Side-chain changes in an antibody Fv against a Eubacterium bAvd-like protein

The binder covers a mostly helical surface of a bAvd-like domain-containing protein from Eubacterium, together with the loop at its N-terminus. This surface is rich in lysine and arginine, with acidic, aliphatic and aromatic side chains among them.

Target sequence: MTESRTLQKIKDMIAYANKALLHFPKIERGGMVQEIKQSMYHLLRLCIQCDQKFYKKNTLQEMSTEKEYIQSLIGIAANRDHKYLDMKKYEIWSNYLVEIGKLIGARMRAESKKS

Starting Fv: VH: EVKLHQSGAELVNPGASVKISCKAPGYLFLAASVEWVKQRPGHGLEWIGEIRSFTGGTNYNEKFKDKATFTADTSSNTAYMQLSSLTSDDSAVYYCAKGSFIYWGQGTTVTVSS VL: DIELTQSPSSMYASLGERVTITCKASQDDSVLLNWFQQKPGKSPKTLIYHADTLADGVPSRFSGSGSGQDYSLIISSLEFEDMGIYYCLQDSYNSFTFGGGTKLELK

Co-folded model of the target and the binder:
């Protein structure tokens, strides 16, 4: 079965993110790195559930929240005090998240218009 | 505005191959797939397929799976489409696009001599 | 694959007229319908993405609407530079399908 565009984009983001996360300090392995990975994998699981459900509205809302949480975490990682993520990597990762957010938003609007 | 840069026009013999390039800014190249599109004179647009630049994964329109081959070079932020066994039906303008078709290349005209 | 039927295939319209171009999908559930304008000798330009979102730098007289199988591109007041060919595009799981195009000419 072919996967949704949203699922494909999430997988592509995770592939990129796993490379970027290798450069985080080892002290964060059980901290911020683990939190970001868990959130991305949860987003992936939510998307699989969404693609298999008849009733998608609640799952799409959870995906939107999870995407914003990931965006916030990488913002913290890139901030002036931490600098775990340089601005080039932050920009690339944020572009993935922006595209994922646009896909989620479009699907939510379409779901709300079904009658 | 962000534009994708494609290689120049090609005049080729039937049965030959041609390779078209598409270069994007680095931040865009890795984060988005490269889509390839064919436009023959008097015809509409046809999607040929895509390559996901970071992973190298590909999806081809079944019509073109034996005609087109995609590759990507992340070090130069350039994607390539090779067209093989060219016939007059392959004479067209070929476009690359990224960001779910938000950004387009200028097009590459391929002319297959008869 | 999803088939897209664009209507009309060509049309004439007067300056200042409200123009509507439609795109009908063969299947429900597509939300990634885009609209493009192509002027002679130029590459396509994105007008609307994801059914209803105006692309950066596109004049506000363009709008998109629709859901399910029925989508429309609307030009609220036609201007001379709006002549050209308009295409819709729809995502169907890891593939894309273009509509046949609508040629818009000045009456």

Every structure and every effect on binding described here comes from computation, not experiment. Numbering is sequential along each chain. Binder residues are marked heavy or light, and all others belong to the target. The starting Fv is the first working design, against which a trial is judged.

1. With heavy L30->T, light Y93->Q and light F96->L, the Fv is predicted to bind more tightly. Heavy T30 keeps the contact with target I92 and the backbone hydrogen bond to Y96, and also reaches Y16. Light Q93 lies against T2 and E3 instead of T2 and S4. Light L96 only grazes R5, and light N94 loses its hydrogen bond to Q8. No single change can be credited, and all three enter the working design.

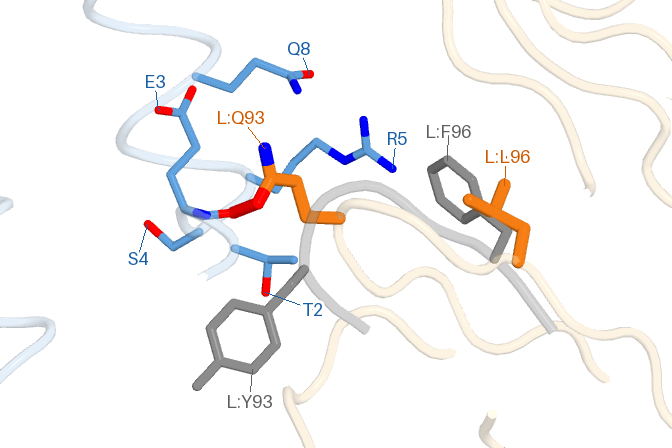
Light Y93->Q and F96->L near target T2, E3 and R5, with old side chains gray, new ones orange and target residues blue. Each close-up shows one of several predicted models, with close polar atoms joined by dashes; a bond that most other predictions lack is treated as absent in the text.

2. If heavy A31->L, heavy S33->N and light L96->D are made, binding is expected to be far worse. The variant cannot be placed reliably on the target, so its contacts are unknown. Heavy A31 sits against target K9, N95 and Y96, where leucine may lack room. The changes are discarded.

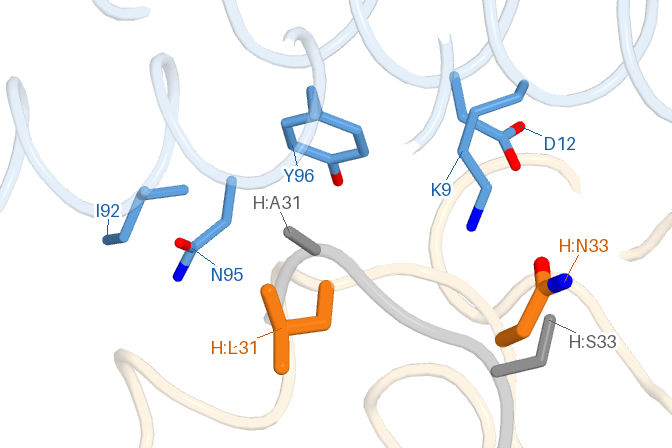
Heavy A31->L and S33->N near target K9, N95 and Y96.

3. Light V31->D with light N94->V favors modelled binding. Light D31 gives up target A106, keeps A110 and forms a salt bridge with K113. Light V94 leaves T2 to rest on E3 and Q8, pairing its backbone with that of E3. Charge matching and a closer fit to the N-terminal loop may both help. Elsewhere, heavy F29 gains K88 and I92 and heavy T30 gains E91, while heavy A31 releases K9 and N95. Both changes are kept.

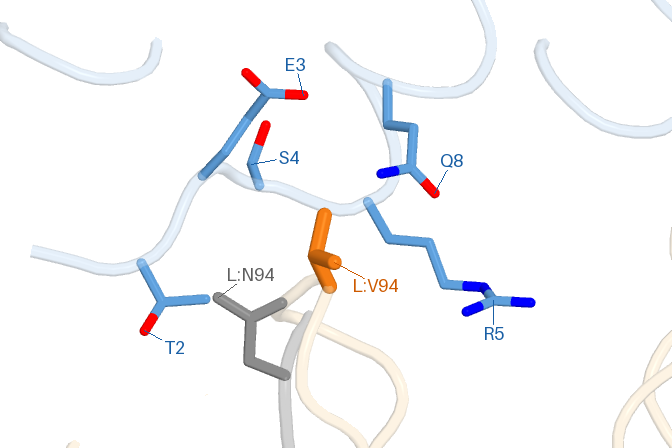
Light N94->V beside target T2, E3 and Q8.

4. With heavy E50->D, heavy R52->K and light L96->Y, predicted binding is much looser. The shorter heavy D50 loses the salt bridge to target R5, and heavy K52 holds Q8 but no longer bridges to D12. Light Y96 adds a hydrogen bond to R5. Conserving charge appears insufficient when reach and geometry change. The working design stands.

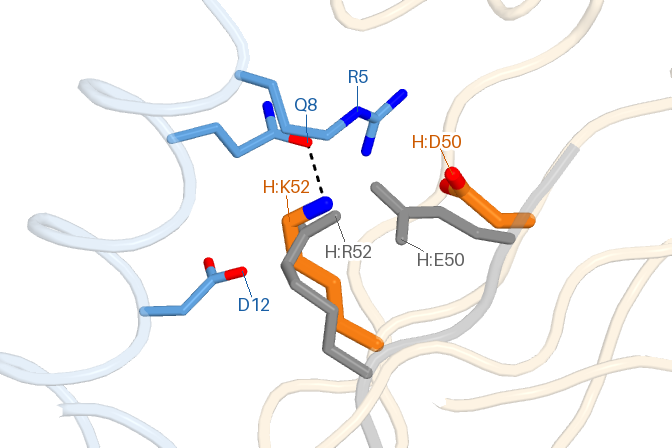
Heavy R52->K and E50->D with target R5, Q8 and D12.

5. If heavy F54->V, light H50->L and light T53->N are made, the Fv is expected to bind far worse. No dependable model of the complex results. The changes remove the heavy F54 ring from target Y16 and I92 and the light H50 ring from K102 and A106, and either loss could matter. None is retained.

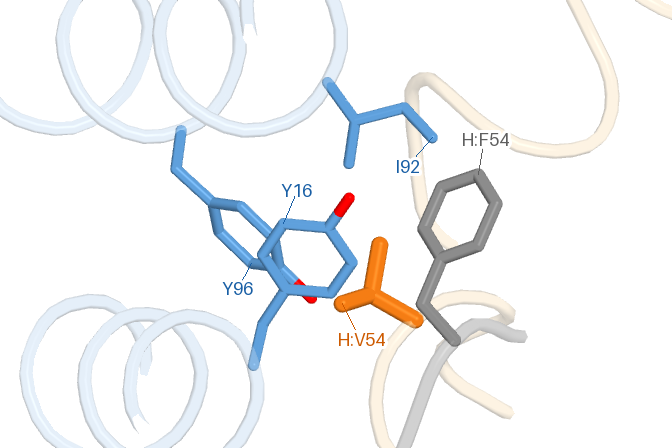
Heavy F54->V near target Y16, I92 and Y96, with the variant laid onto the earlier design's pose.

6. The combination of heavy E35->S, light L32->Y and light V94->I disfavors computed binding. Light Y32 adds hydrogen bonds to target T6 and the L103 backbone. However, heavy S35 loses the salt bridge to R5, and light I94 loses the backbone pairing with E3. These losses probably outweigh the new bonds, and the set is dropped.

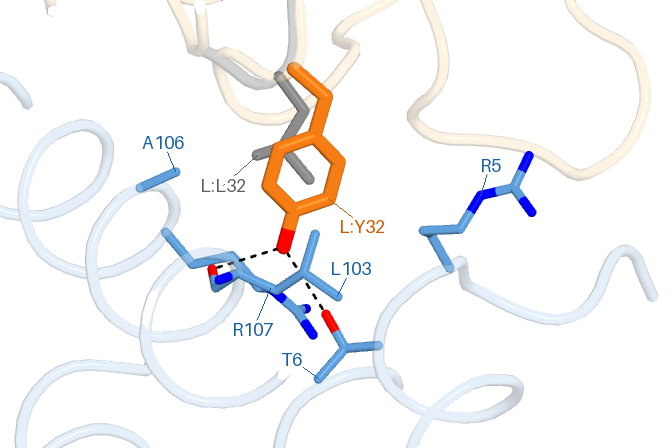
Light L32->Y among target T6, L103, A106 and R107.

7. With light D91->S alone, the Fv is predicted to bind more loosely. Both side chains make only marginal contact with target R5, so direct contacts explain little. The aspartate may offset the charge of R5 from a distance, although heavy F29 and T30 also lose some packing. Light D91 stays.

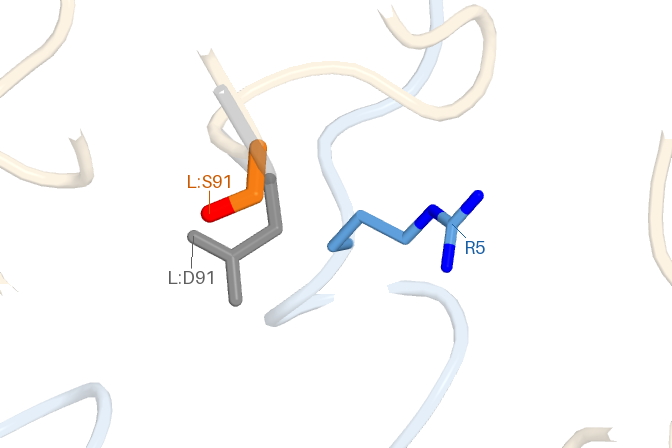
Light D91->S beside target R5.

8. If light S92->D, Q93->W and V94->L are made, modelled binding is far worse. Light D92 preserves the backbone hydrogen bond with target R5, and light W93 lies on T2 and E3. Light L94, however, loses the hold on E3 and Q8, and the Fv shifts on the target. The added bulk may fit poorly against the N-terminal loop. The working design is unchanged.

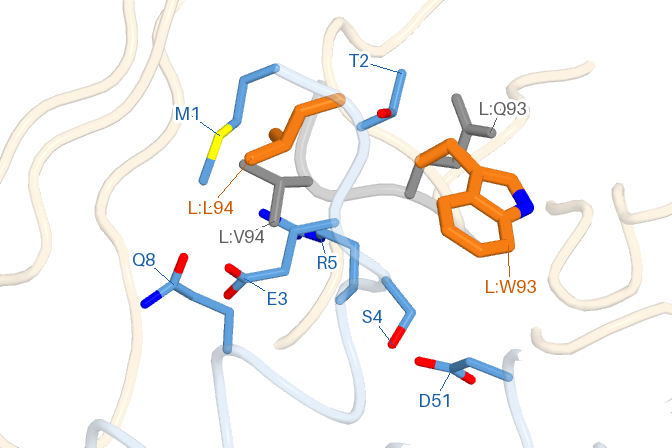
Light V94->L and Q93->W along target M1 to R5 and Q8.

9. Heavy T30->L with heavy I102->L disfavors predicted binding. Heavy T30 fits against target E91, I92 and N95, whereas leucine keeps only I92 and moves its backbone hydrogen bond from N95 to Y96. Heavy F29 and A32 also lose their packing, and heavy L102 merely brushes K102. Leucine seems to seat the first heavy-chain loop less well, but its effect is not isolated. Neither change is kept.

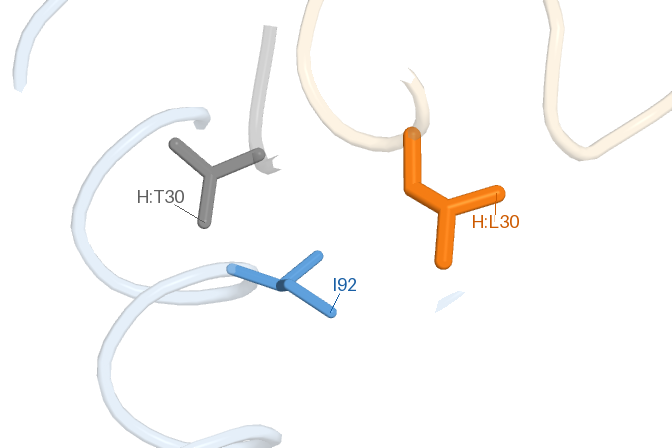
Heavy T30->L beside target I92, with the old binder laid onto the new pose.

10. With heavy T30->H, heavy N59->W and light S92->T, computed binding is much looser. Heavy H30 bonds through its backbone to target Y96 but has none of threonine's packing, and heavy W59 forfeits a hydrogen bond to Q8. Light T92 retains the backbone bond with R5, which suggests that the heavy-chain changes are responsible. All three are set aside.

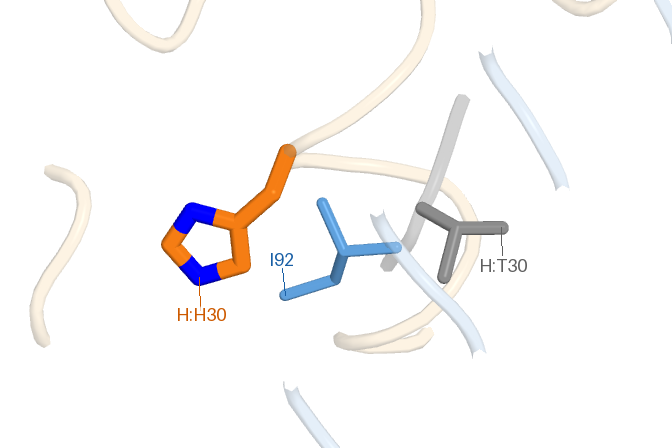
Heavy T30->H beside target I92, with the old binder laid onto the new pose.

11. If heavy T30->S is made alone, binding is expected to be far worse. Serine touches target I92 but not E91 or N95, and the loop's contacts rearrange much as they do with leucine. Serine keeps the hydroxyl and lacks only a methyl group, so threonine's compact, branched shape is probably what suits this helix. Heavy T30 remains.

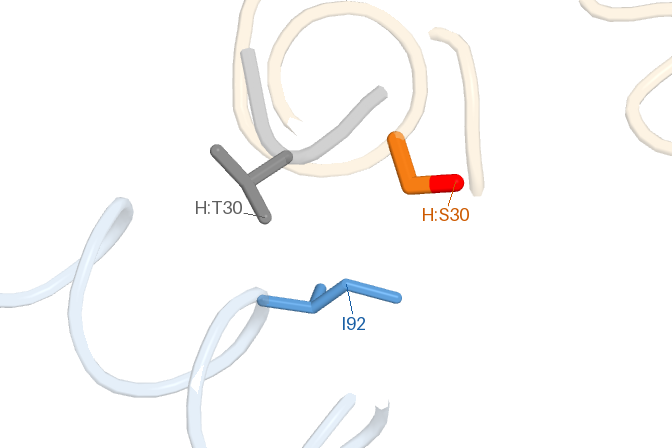
Heavy T30->S beside target I92, with the old binder laid onto the new pose.

12. Together, heavy E35->Q, heavy T55->S and light L96->V disfavor modelled binding. Neutral heavy Q35 cannot form the salt bridge with target R5, and the shorter light L96->V side chain scarcely reaches that arginine. Heavy S55 loses threonine's hydrogen bond to D12 and its packing on D12, A15 and Y16. Any of these losses could contribute, and the changes are dropped.

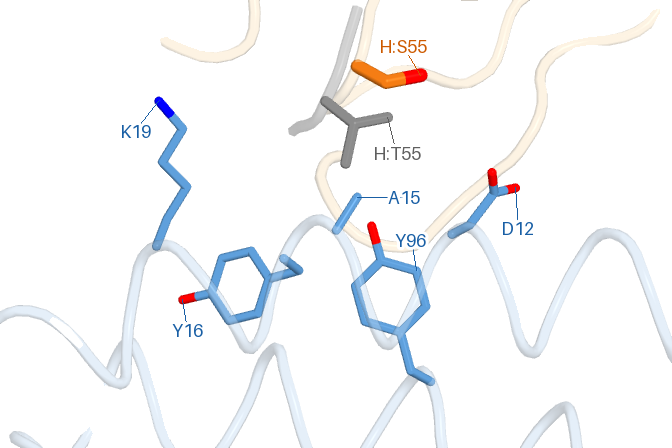
Heavy T55->S near target D12, A15 and Y16.

13. With heavy F29->L, light Q93->Y and light L96->F, the Fv is predicted to bind much more loosely. Heavy L29 leaves target K88 and I92, and heavy T30 loses E91 and N95. Light Y93 only skims the N-terminal loop, while light F96 still rests on R5. The disturbance at heavy T30 may matter, but the contacts do not show which change causes it. The working design stands.

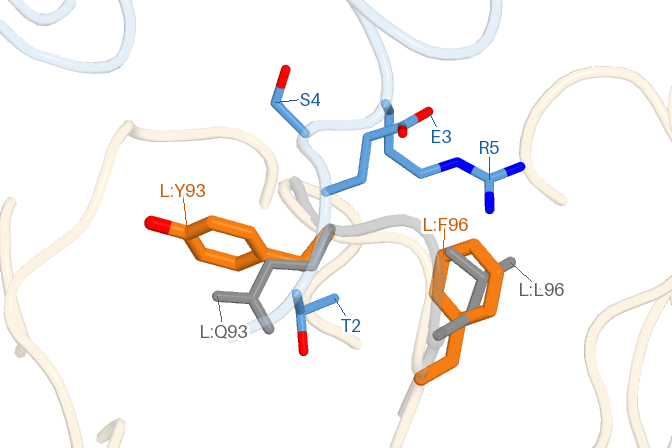
Light Q93->Y and L96->F beside target T2, E3, S4 and R5.

14. If heavy R52->D is made, the Fv is expected to bind better. The change sacrifices a hydrogen bond to target Q8 and a salt bridge to D12, and even places like charges close together. Heavy T55 also loses D12. In exchange, heavy D52 lies against Y96 and hydrogen-bonds to it, and heavy E50 gains a salt bridge to K9. An acid plausibly suits this basic surface better overall, despite D12. The change is carried forward.

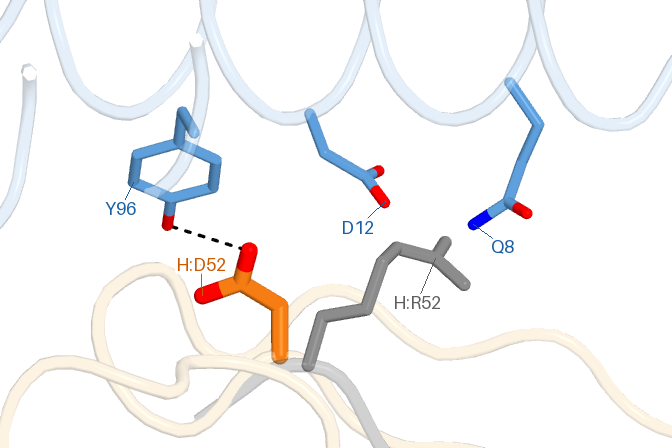
Heavy R52->D with target Q8, D12 and Y96.

15. Heavy F29->L alone has a roughly neutral influence on predicted binding. Leucine gives up target K88 and I92, and heavy T30 loses its backbone bond to N95 but keeps its packing, while heavy F54 gains Y96. The heavy F29 contacts thus appear dispensable or readily compensated. The working design keeps phenylalanine.

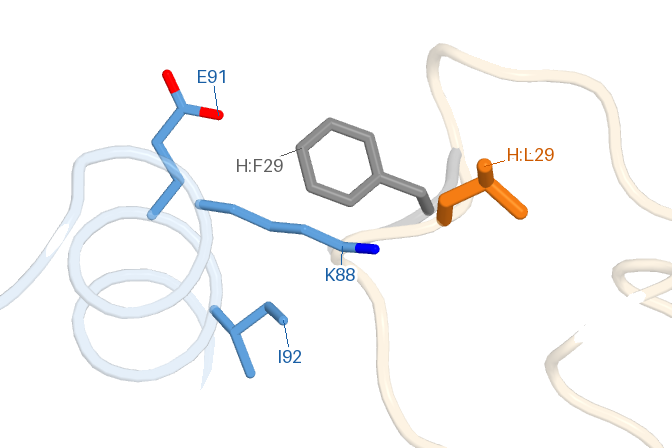
Heavy F29->L near target K88, E91 and I92.

16. With heavy S33->G, heavy F54->V and light D28->P, computed binding is looser. Heavy G33 loses a hydrogen bond to target K9, light P28 loses a salt bridge to K114, and heavy T30 slips off E91 and N95. Heavy V54 still meets Y16 and I92, so the lost ring need not be the cause. None of the changes is adopted.

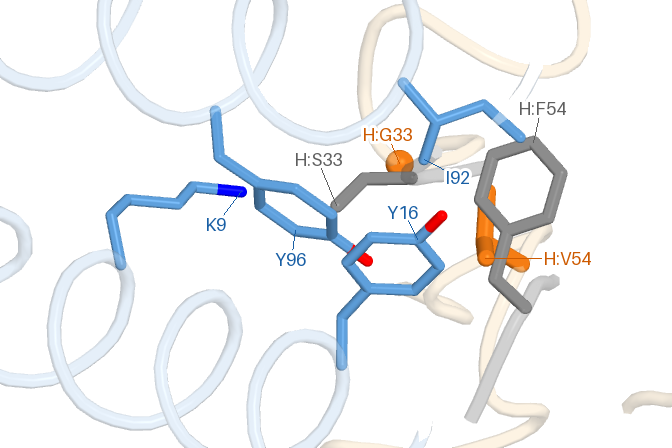
Heavy F54->V and S33->G with target K9, Y16, I92 and Y96.

17. If light S30->E, T53->N and Q93->A are made, modelled binding is better. Light E30 adds a salt bridge to the existing contact with target R107 and reaches K56, while light L32 gains A106. Light N53 only grazes R109, and light A93 gives up packing on T2. The new charge pair is the likeliest contributor, though it is not tested alone. All three changes are kept.

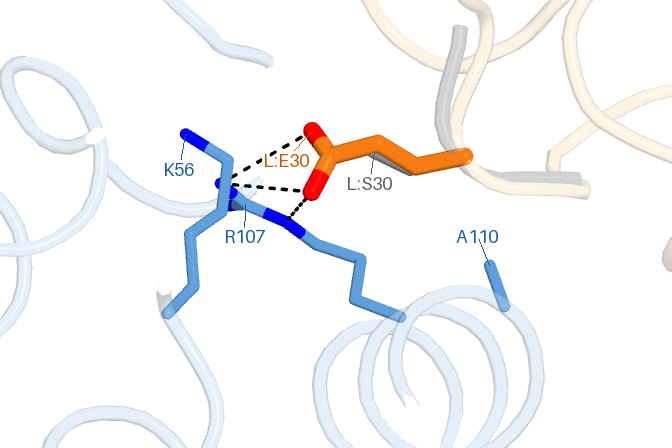
Light S30->E near target K56, R107 and A110.

The resulting design is the best overall, with a confidently modelled interface and far better predicted binding than the start. It carries heavy L30->T and R52->D, and light S30->E, V31->D, T53->N, Y93->A, N94->V and F96->L.

Final Fv: VH: EVKLHQSGAELVNPGASVKISCKAPGYLFTAASVEWVKQRPGHGLEWIGEIDSFTGGTNYNEKFKDKATFTADTSSNTAYMQLSSLTSDDSAVYYCAKGSFIYWGQGTTVTVSS VL: DIELTQSPSSMYASLGERVTITCKASQDDEDLLNWFQQKPGKSPKTLIYHADNLADGVPSRFSGSGSGQDYSLIISSLEFEDMGIYYCLQDSAVSLTFGGGTKLELK

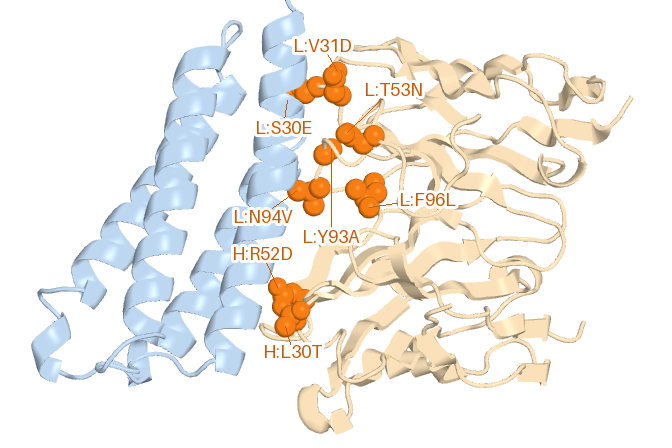
The whole final complex, with the target pale blue, the binder pale orange and side chains that differ from the start as orange spheres.

The predictions favor acidic side chains facing the target's basic ones. Glutamates at heavy 35 and 50 reach target R5, the latter also K9, and light D91 is preferred to serine nearby. Light E30 and D31 pair with R107 and K113, and aspartate is preferred to arginine at heavy 52, beside Y96. Compact, branched side chains supply close packing: heavy T30 on E91, I92 and N95, heavy T55 on A15 and Y16, and light V94 on E3 and Q8. Heavy F54 and light L32, H50 and L96 add further packing, whereas heavy 29 tolerates leucine. The predictions argue against replacing heavy T30, even with serine. On the evidence of combined changes, they also disfavor shortening or neutralizing the glutamates around R5 and enlarging heavy 31 or light 94.